User: The target is a PSMD12/CSN4-like N-terminal domain-containing protein from Rhabditida: MAGRSGRMGDQKDVLIEPIKAGPRTDQELMAHMAAQVGDGRLFKMDVDYTSQVDEAIPKANAIAAKGDVAAALDSLTNLEKLTRLGSDMKSNTRIVQHMVKLCFDGKKWDLLNDTILTLSKKRLIIKVAIAKMVRDACEMVEKMPNEETKMKLVDTLRTVTAGKASIH

The starting binder is a nanobody: QVQLVESGGGLVQPGGSLRLSCAASGFEFKYYPMSWVRQAPGEGFEWVSSINPNGNTEDGDSAKGRFTTSRDDAKNTLYLQMSNLQPEDTGVYYCATETVDKYDELKLSWGQGTQVTVSS

In silico complex, binder last:
Amino acid sequence: MAGRSGRMGDQKDVLIEPIKAGPRTDQELMAHMAAQVGDGRLFKMDVDYTSQVDEAIPKANAIAAKGDVAAALDSLTNLEKLTRLGSDMKSNTRIVQHMVKLCFDGKKWDLLNDTILTLSKKRLIIKVAIAKMVRDACEMVEKMPNEETKMKLVDTLRTVTAGKASIH
Amino acid sequence: QVQLVESGGGLVQPGGSLRLSCAASGFEFKYYPMSWVRQAPGEGFEWVSSINPNGNTEDGDSAKGRFTTSRDDAKNTLYLQMSNLQPEDTGVYYCATETVDKYDELKLSWGQGTQVTVSS
Repeated sequence: MAGRSGRMGDQKDVLIEPIKAGPRTDQELMAHMAAQVGDGRLFKMDVDYTSQVDEAIPKANAIAAKGDVAAALDSLTNLEKLTRLGSDMKSNTRIVQHMVKLCFDGKKWDLLNDTILTLSKKRLIIKVAIAKMVRDACEMVEKMPNEETKMKLVDTLRTVTAGKASIH
Repeated sequence: QVQLVESGGGLVQPGGSLRLSCAASGFEFKYYPMSWVRQAPGEGFEWVSSINPNGNTEDGDSAKGRFTTSRDDAKNTLYLQMSNLQPEDTGVYYCATETVDKYDELKLSWGQGTQVTVSS
């Protein structure tokens, strides 16, 4: 019985031997966690960014109202990535549509085209978000101030839709 | 560099309580969901709970009704309030998350763990 008191000190020294360098690494920890959770997810819940998007959009609007549309887009870039990689389709769609709207409302035509192209080429894109972005941009074509900006937007949309599944 | 440091473990008697903390640094904590996992001696890892950036939680079967997960984004700290602890809760408790690197890949980040021992 006396030896049990010493075991408490030994326990604080015991780190999990199987997690140190070598084959039992971060990938092994992830595989064990996925197997123990039983459905292959680290977080046994859907990721939900609704509150963060609700907060971010008015802040981006305030930046754009000061005339700096590029900074407004920058303020949304991290959350666009997090919602896309986390598969939060509703939140990602909201952000993608708003980024395009900010460019259009600010009359930043080059930035509008760059934004549409960039968002359509991201890794792990959410198809419904891109489809809605393209639909919104198609409605903008007839609202362009001249033929040059109109044709640039048409060329951008042709590039985005080339080889993709049907876009509504 | 992402760092997660767990603390608050110790020896408690059955029925006792502990509050674990996980101090996070090196990433924008408020944007990431967080999980508590544990490993009993000689066993694999068990998911304990997760918390979304908005504060909503999901609890594993072992945690329901006994453990409460919370976060303080101003302090970059995740908490696990454990009550009515039993010998089966003995193990090393880790906080974990998946962070996004510069190549838009999800990378597992986890701490060194904190030991919880429940014995009579």

Where do they meet?

Advisor: The site includes a hydrophobic target loop carrying L42, F43, M45 and V47, which all three binder CDRs help to cover. The binder's framework rests against helical target residues L29 and M33, while CDR1 and CDR3 reach target N78, K81, L82 and L85, with R123 nearby. Numbering runs sequentially along each chain, without an antibody scheme. All structures and changes in binding here are predictions rather than measurements.

User: The first round is L108F, in CDR3, where the leucine touches target M30. What happens?

Advisor: The calculation has no real preference, so the starting design remains the running best. F108 keeps M30 and also reaches target L42, but the added contact brings no evident benefit.

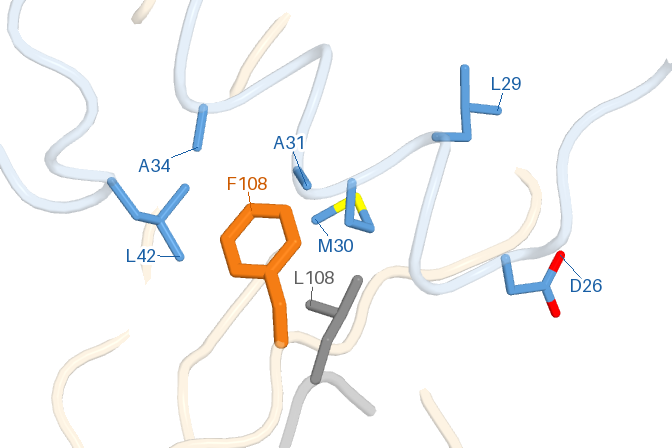
L108F beside target M30 and L42, with the old side chain gray, the new one orange and target residues blue. The close-ups each come from a single predicted structure, whose polar contacts are dashed; the description keeps to bonds found in a majority of the models.

User: What about S50L with D104F? S50 in CDR2 lies against target F43 and M45, while D104 in CDR3 forms a salt bridge with target K81 and a backbone hydrogen bond to R123.

Advisor: The pair is strongly disfavored by the calculation and is dropped. No reliable pose emerges. Losing the salt bridge or crowding the target loop could each be responsible.

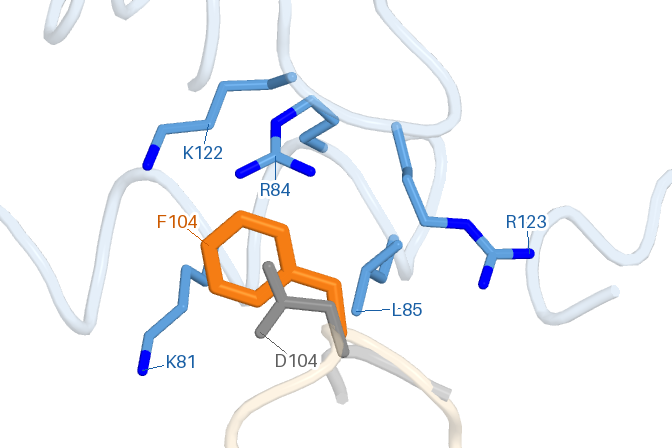
D104F near target K81, R84 and R123.

User: And P33I alone? This CDR1 proline sits against target F43 and V47.

Advisor: It is expected to enhance affinity greatly and becomes the running best. I33 retains both contacts and adds target M45, so the branched side chain probably fills this hydrophobic surface better. The binder also shifts: its K30 gains a salt bridge with target E55, though close to the like charge of K59, and its P53 meets target V47. Binder S50 leaves the loop, and binder W47 loses target K44.

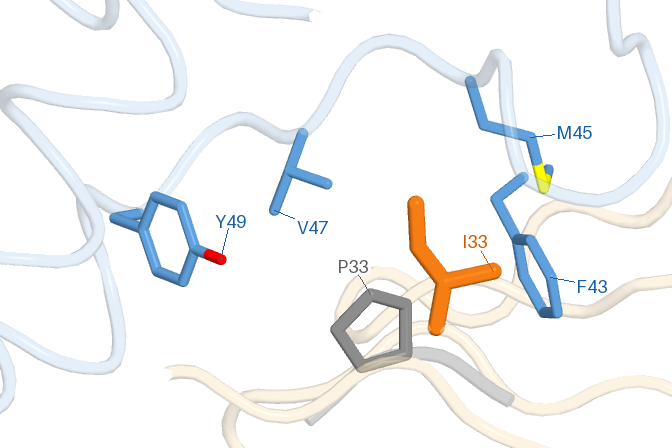
P33I among target F43, M45 and V47.

User: How do E28S and D104Q fare? E28 in CDR1 hydrogen-bonds to target N78, and D104 now pairs with target K81 and R84 and touches L85.

Advisor: They underperform by a wide margin in silico and are discarded. The binder cannot be placed with confidence. Both edits remove a negative charge, and glutamine cannot replace the salt bridges, a plausible cause that this round does not isolate.

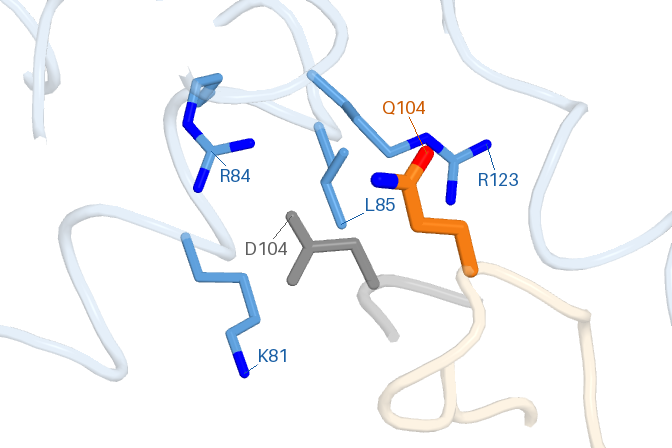
D104Q laid onto the earlier pose, beside target K81, R84 and L85.

User: Next is N54H with T97N. N54 in CDR2 rests on target D48 and hydrogen-bonds to its backbone, while T97 in CDR3 only grazes target F43.

Advisor: This is computed to be highly unfavorable, so the running best stands. There is no dependable structure to inspect. Histidine may not reproduce the amide's hydrogen bond, or N97 may disturb the base of CDR3.

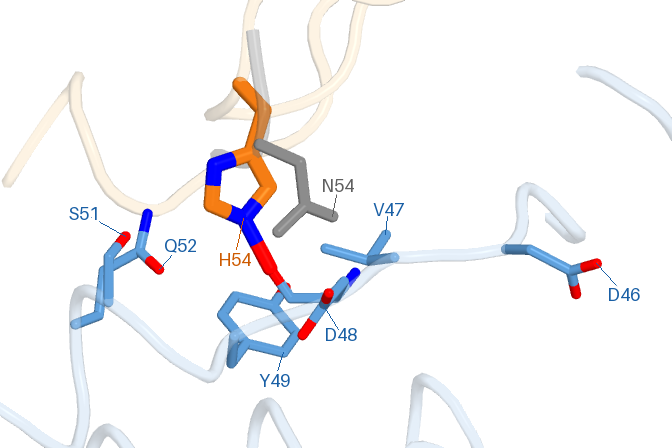
N54H near target D48, Y49 and Q52.

User: What of I33Y with N54M? I33 covers target F43, M45 and V47, and N54 has that bond to target D48.

Advisor: The calculation heavily disfavors them, and neither is kept. The pose is uncertain, but tyrosine may be too bulky where isoleucine fits, and methionine lacks the amide for the hydrogen bond.

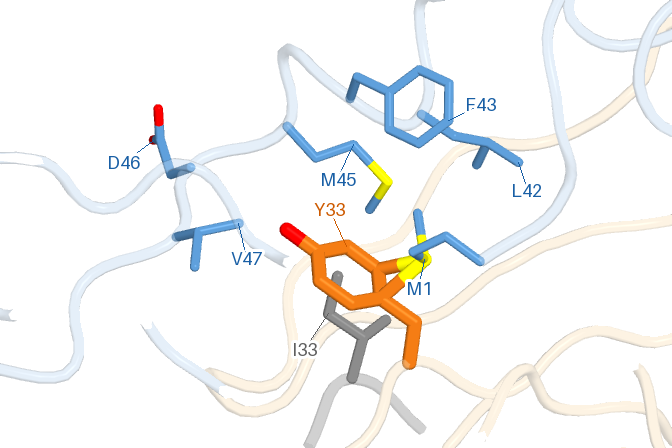
I33Y beside target F43, M45 and V47.

User: E105D shortens a CDR3 residue that forms a salt bridge with target R123. Does that matter?

Advisor: Predicted affinity is essentially unchanged, and E105 stays. D105 makes the same salt bridge, suggesting that either length can reach the flexible arginine.

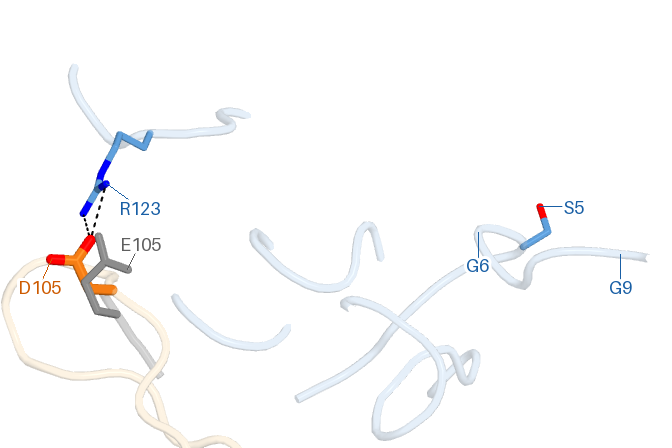
E105D next to target R123.

User: How about N54Y with L106Q? N54 bonds to the target's D48 backbone, and L106 in CDR3 has no consistent contact with the target.

Advisor: They are expected to reduce affinity sharply and are set aside. No trustworthy pose results. A large ring in place of the hydrogen-bonding amide is a likely problem, although L106 could matter for the shape of CDR3.

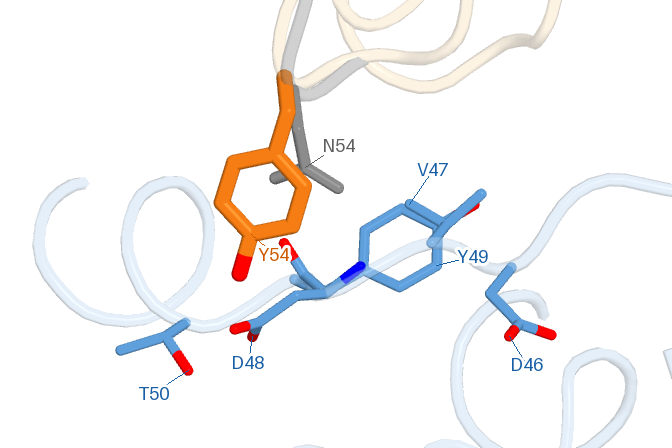
N54Y overlaid on the earlier pose, near target D46, D48 and Y49.

User: This round makes E98D and D101S in CDR3. E98 leans on target F43, and D101 just brushes target K81.

Advisor: The variant underperforms in silico and is not carried forward. D98 trades the F43 contact for a hydrogen bond to the target's L42 backbone, while S101 still hardly reaches K81. The pose moves, bringing binder V37 and W47 onto F43 but separating binder E28, E105 and W110 from target N78, R123 and M30, respectively. Those losses may outweigh the gains.

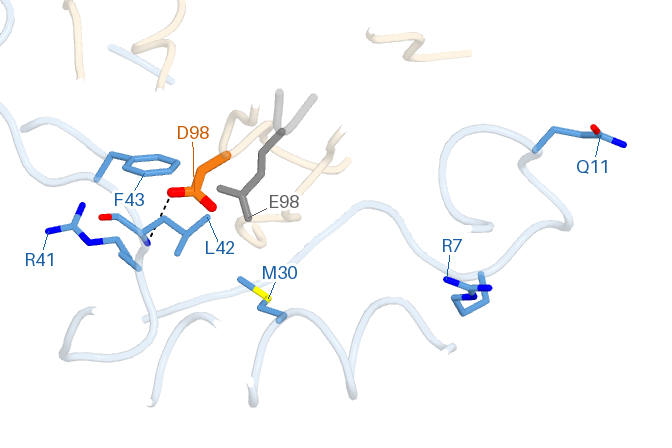
E98D near target R41, L42 and F43.

User: And N56V with Y103Q? N56 in CDR2 skims target M45, and Y103 in CDR3 makes a backbone hydrogen bond to target R123.

Advisor: They come out about level in the calculation, leaving the running best in place. In a shifted pose, V56 remains marginal to M45 and Q103 has only a glancing contact with R123. Neither original side chain seems essential.

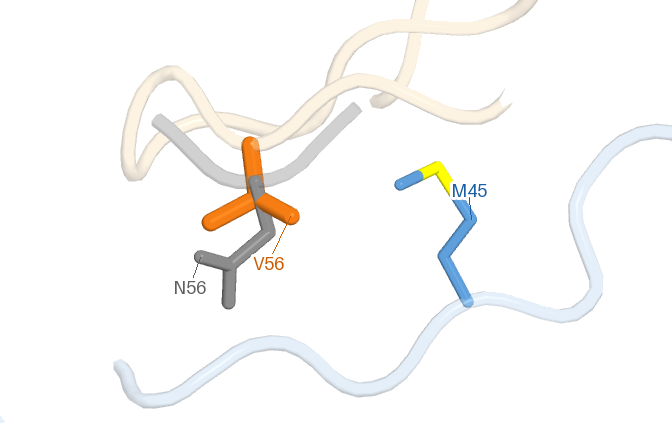
N56V beside target M45.

User: What do Y31L and V100Y do? Y31 in CDR1 contacts target Q52, L79 and L82, with a backbone hydrogen bond to Y49. V100 in CDR3 touches target L85.

Advisor: Together they outperform the running best in silico, and both are kept. L31 preserves the tyrosine's contacts, while Y100 spans target K81, L82 and L85. The pose adjusts, returning binder S50 to target M45. Broader coverage of the helix by the new ring is a reasonable explanation, though neither edit is tested alone.

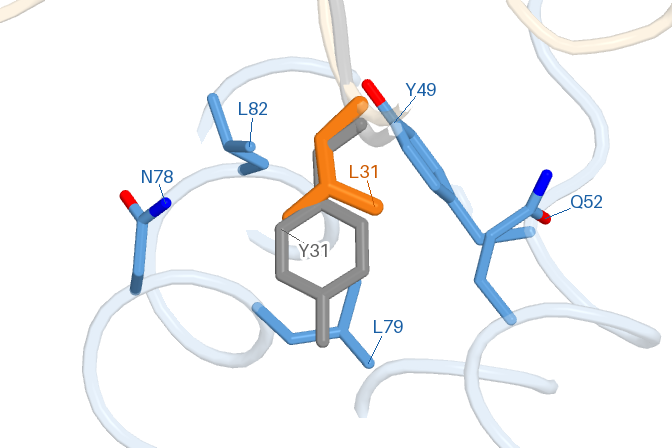
Y31L among target Y49, Q52, L79 and L82.

User: Then come L31S and Y100S. L31 lies against target Q52, L79 and L82, and Y100 against target K81, L82 and L85.

Advisor: These are computed to be very unfavorable, so L31 and Y100 remain. S31 keeps the backbone bond to target Y49 and the L82 contact but loses Q52 and L79. S100 scarcely reaches K81 and L85. Small polar side chains probably leave too much of this leucine-rich surface uncovered.

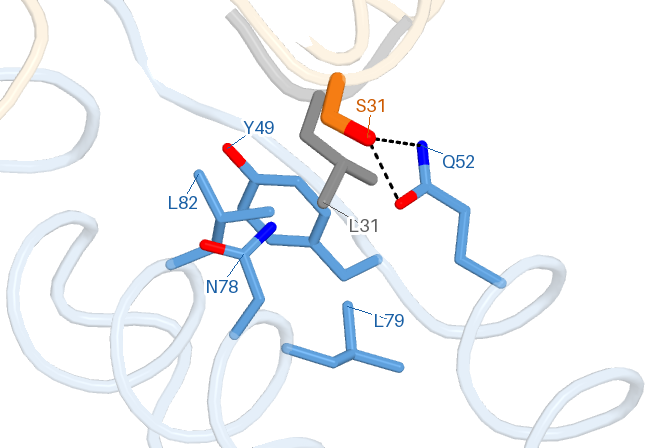
L31S with target Y49, Q52, L79 and L82.

User: What about N52D with L108Y? Binder N52, in CDR2, touches target M45 and hydrogen-bonds to the D46 backbone. L108 now contacts target M30, L42 and F43.

Advisor: The pair is favored by the calculation and joins the running best. D52 keeps M45 but loses the hydrogen bond, and Y108 has the same partners as the leucine. As the pose shifts, binder N54 gives up its packing against target D48 and gains a hydrogen bond to target Q52, while binder D104 settles against target R123. The larger ring or this rearrangement may help, but the contacts do not show which edit is responsible.

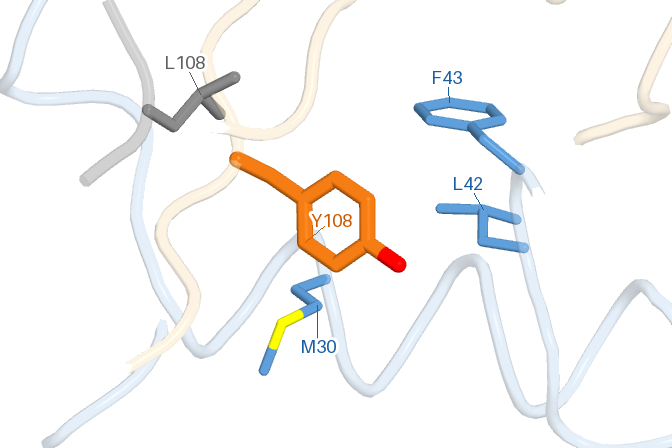
L108Y against target M30, L42 and F43.

User: And Y100R with S109A? Y100 covers target K81, L82 and L85, while S109 in CDR3 lightly touches target T25.

Advisor: Affinity is expected to fall steeply, and the edits are dropped. The prediction yields no convincing pose. Arginine would put a positive charge near target K81 and remove the aromatic surface, making it the likelier cause.

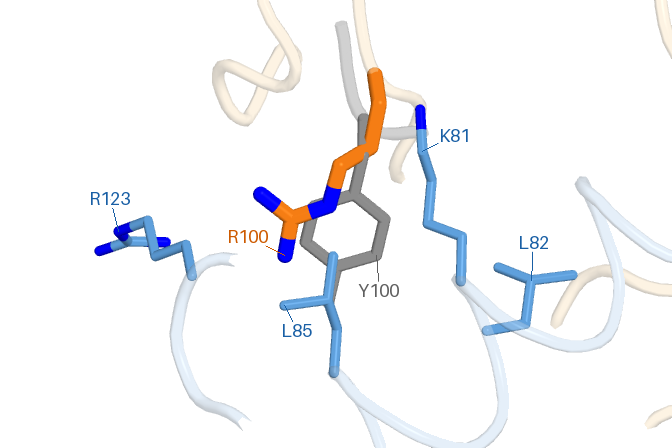
Y100R placed on the earlier pose, near target K81, L82, L85 and R123.

User: How do I51Y and P53S in CDR2 fare? I51 has only slight contact with target M45, and P53 rests on target V47.

Advisor: They underperform severely in silico, so nothing changes. Without a reliable pose the reason is tentative: serine gives up proline's rigidity and nonpolar contact, and tyrosine may distort CDR2.

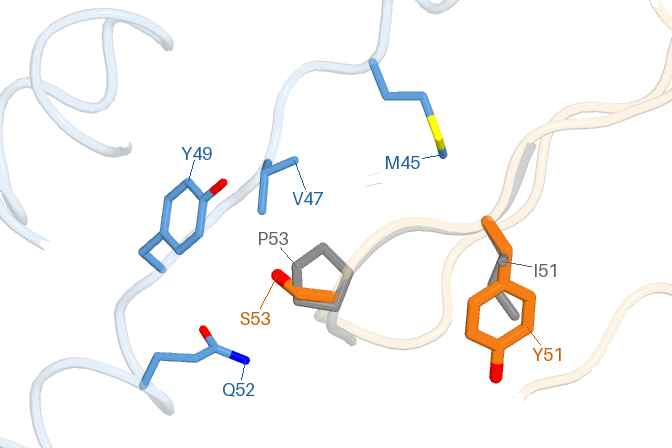
P53S and I51Y superimposed on the earlier pose, near target M45, V47 and Y49.

User: What about E28T with N54M? E28 hydrogen-bonds to target N78, and N54 to target Q52 and the D48 backbone.

Advisor: The calculation strongly disfavors this pair, and it is not kept. T28 still bonds to N78, whereas M54 loses its hydrogen bonds and lies against target S51. The pose shifts: binder E98 gains target R41 and L42, and binder Y108 makes a backbone bond to target Q27, but binder S35 and F45 lose target F43 and H32, respectively. Every variant replacing N54 fares much worse, which points to its amide, although each carries another edit too.

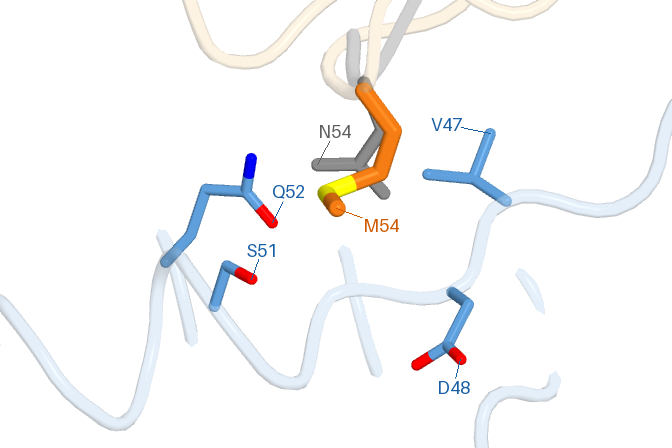
N54M near target D48, S51 and Q52.

User: Which design is best overall?

Advisor: The one carrying P33I, Y31L, V100Y, N52D and L108Y. It far outperforms the start in silico, and its interface is predicted with confidence. Its sequence is: QVQLVESGGGLVQPGGSLRLSCAASGFEFKLYIMSWVRQAPGEGFEWVSSIDPNGNTEDGDSAKGRFTTSRDDAKNTLYLQMSNLQPEDTGVYYCATETYDKYDELKYSWGQGTQVTVSS

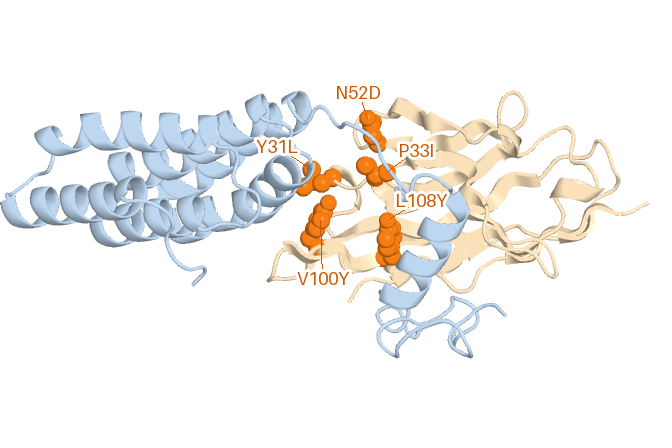
The whole final complex, with the target pale blue, the binder pale orange and side chains that differ from the start as orange spheres.

User: So what does this target want from a binder?

Advisor: The predictions favor well-fitted hydrophobic side chains bordered by specific polar contacts. The clearest case is isoleucine at binder position 33, against target F43, M45 and V47. Paired edits support a sizeable hydrophobic residue at 31 and tyrosine at 100, over target L79, L82 and L85. Position 108 accepts leucine or an aromatic ring near target M30 and L42, with tyrosine favored alongside binder D52. Framework V37, F45 and W110 cover the target's L29 and M33 patch, though no edit tests them.

At the edges, the predictions favor keeping binder N54 for hydrogen bonds to target D48 and Q52, and binder D104 facing target K81 and R84. Either acid serves at 105. What they disfavor, always on the evidence of paired edits, is replacing N54, removing the charge at 104, shrinking 31 and 100 to serine, placing arginine at 100 or tyrosine at 33, and adding bulk at 50 or 51 or losing the proline at 53.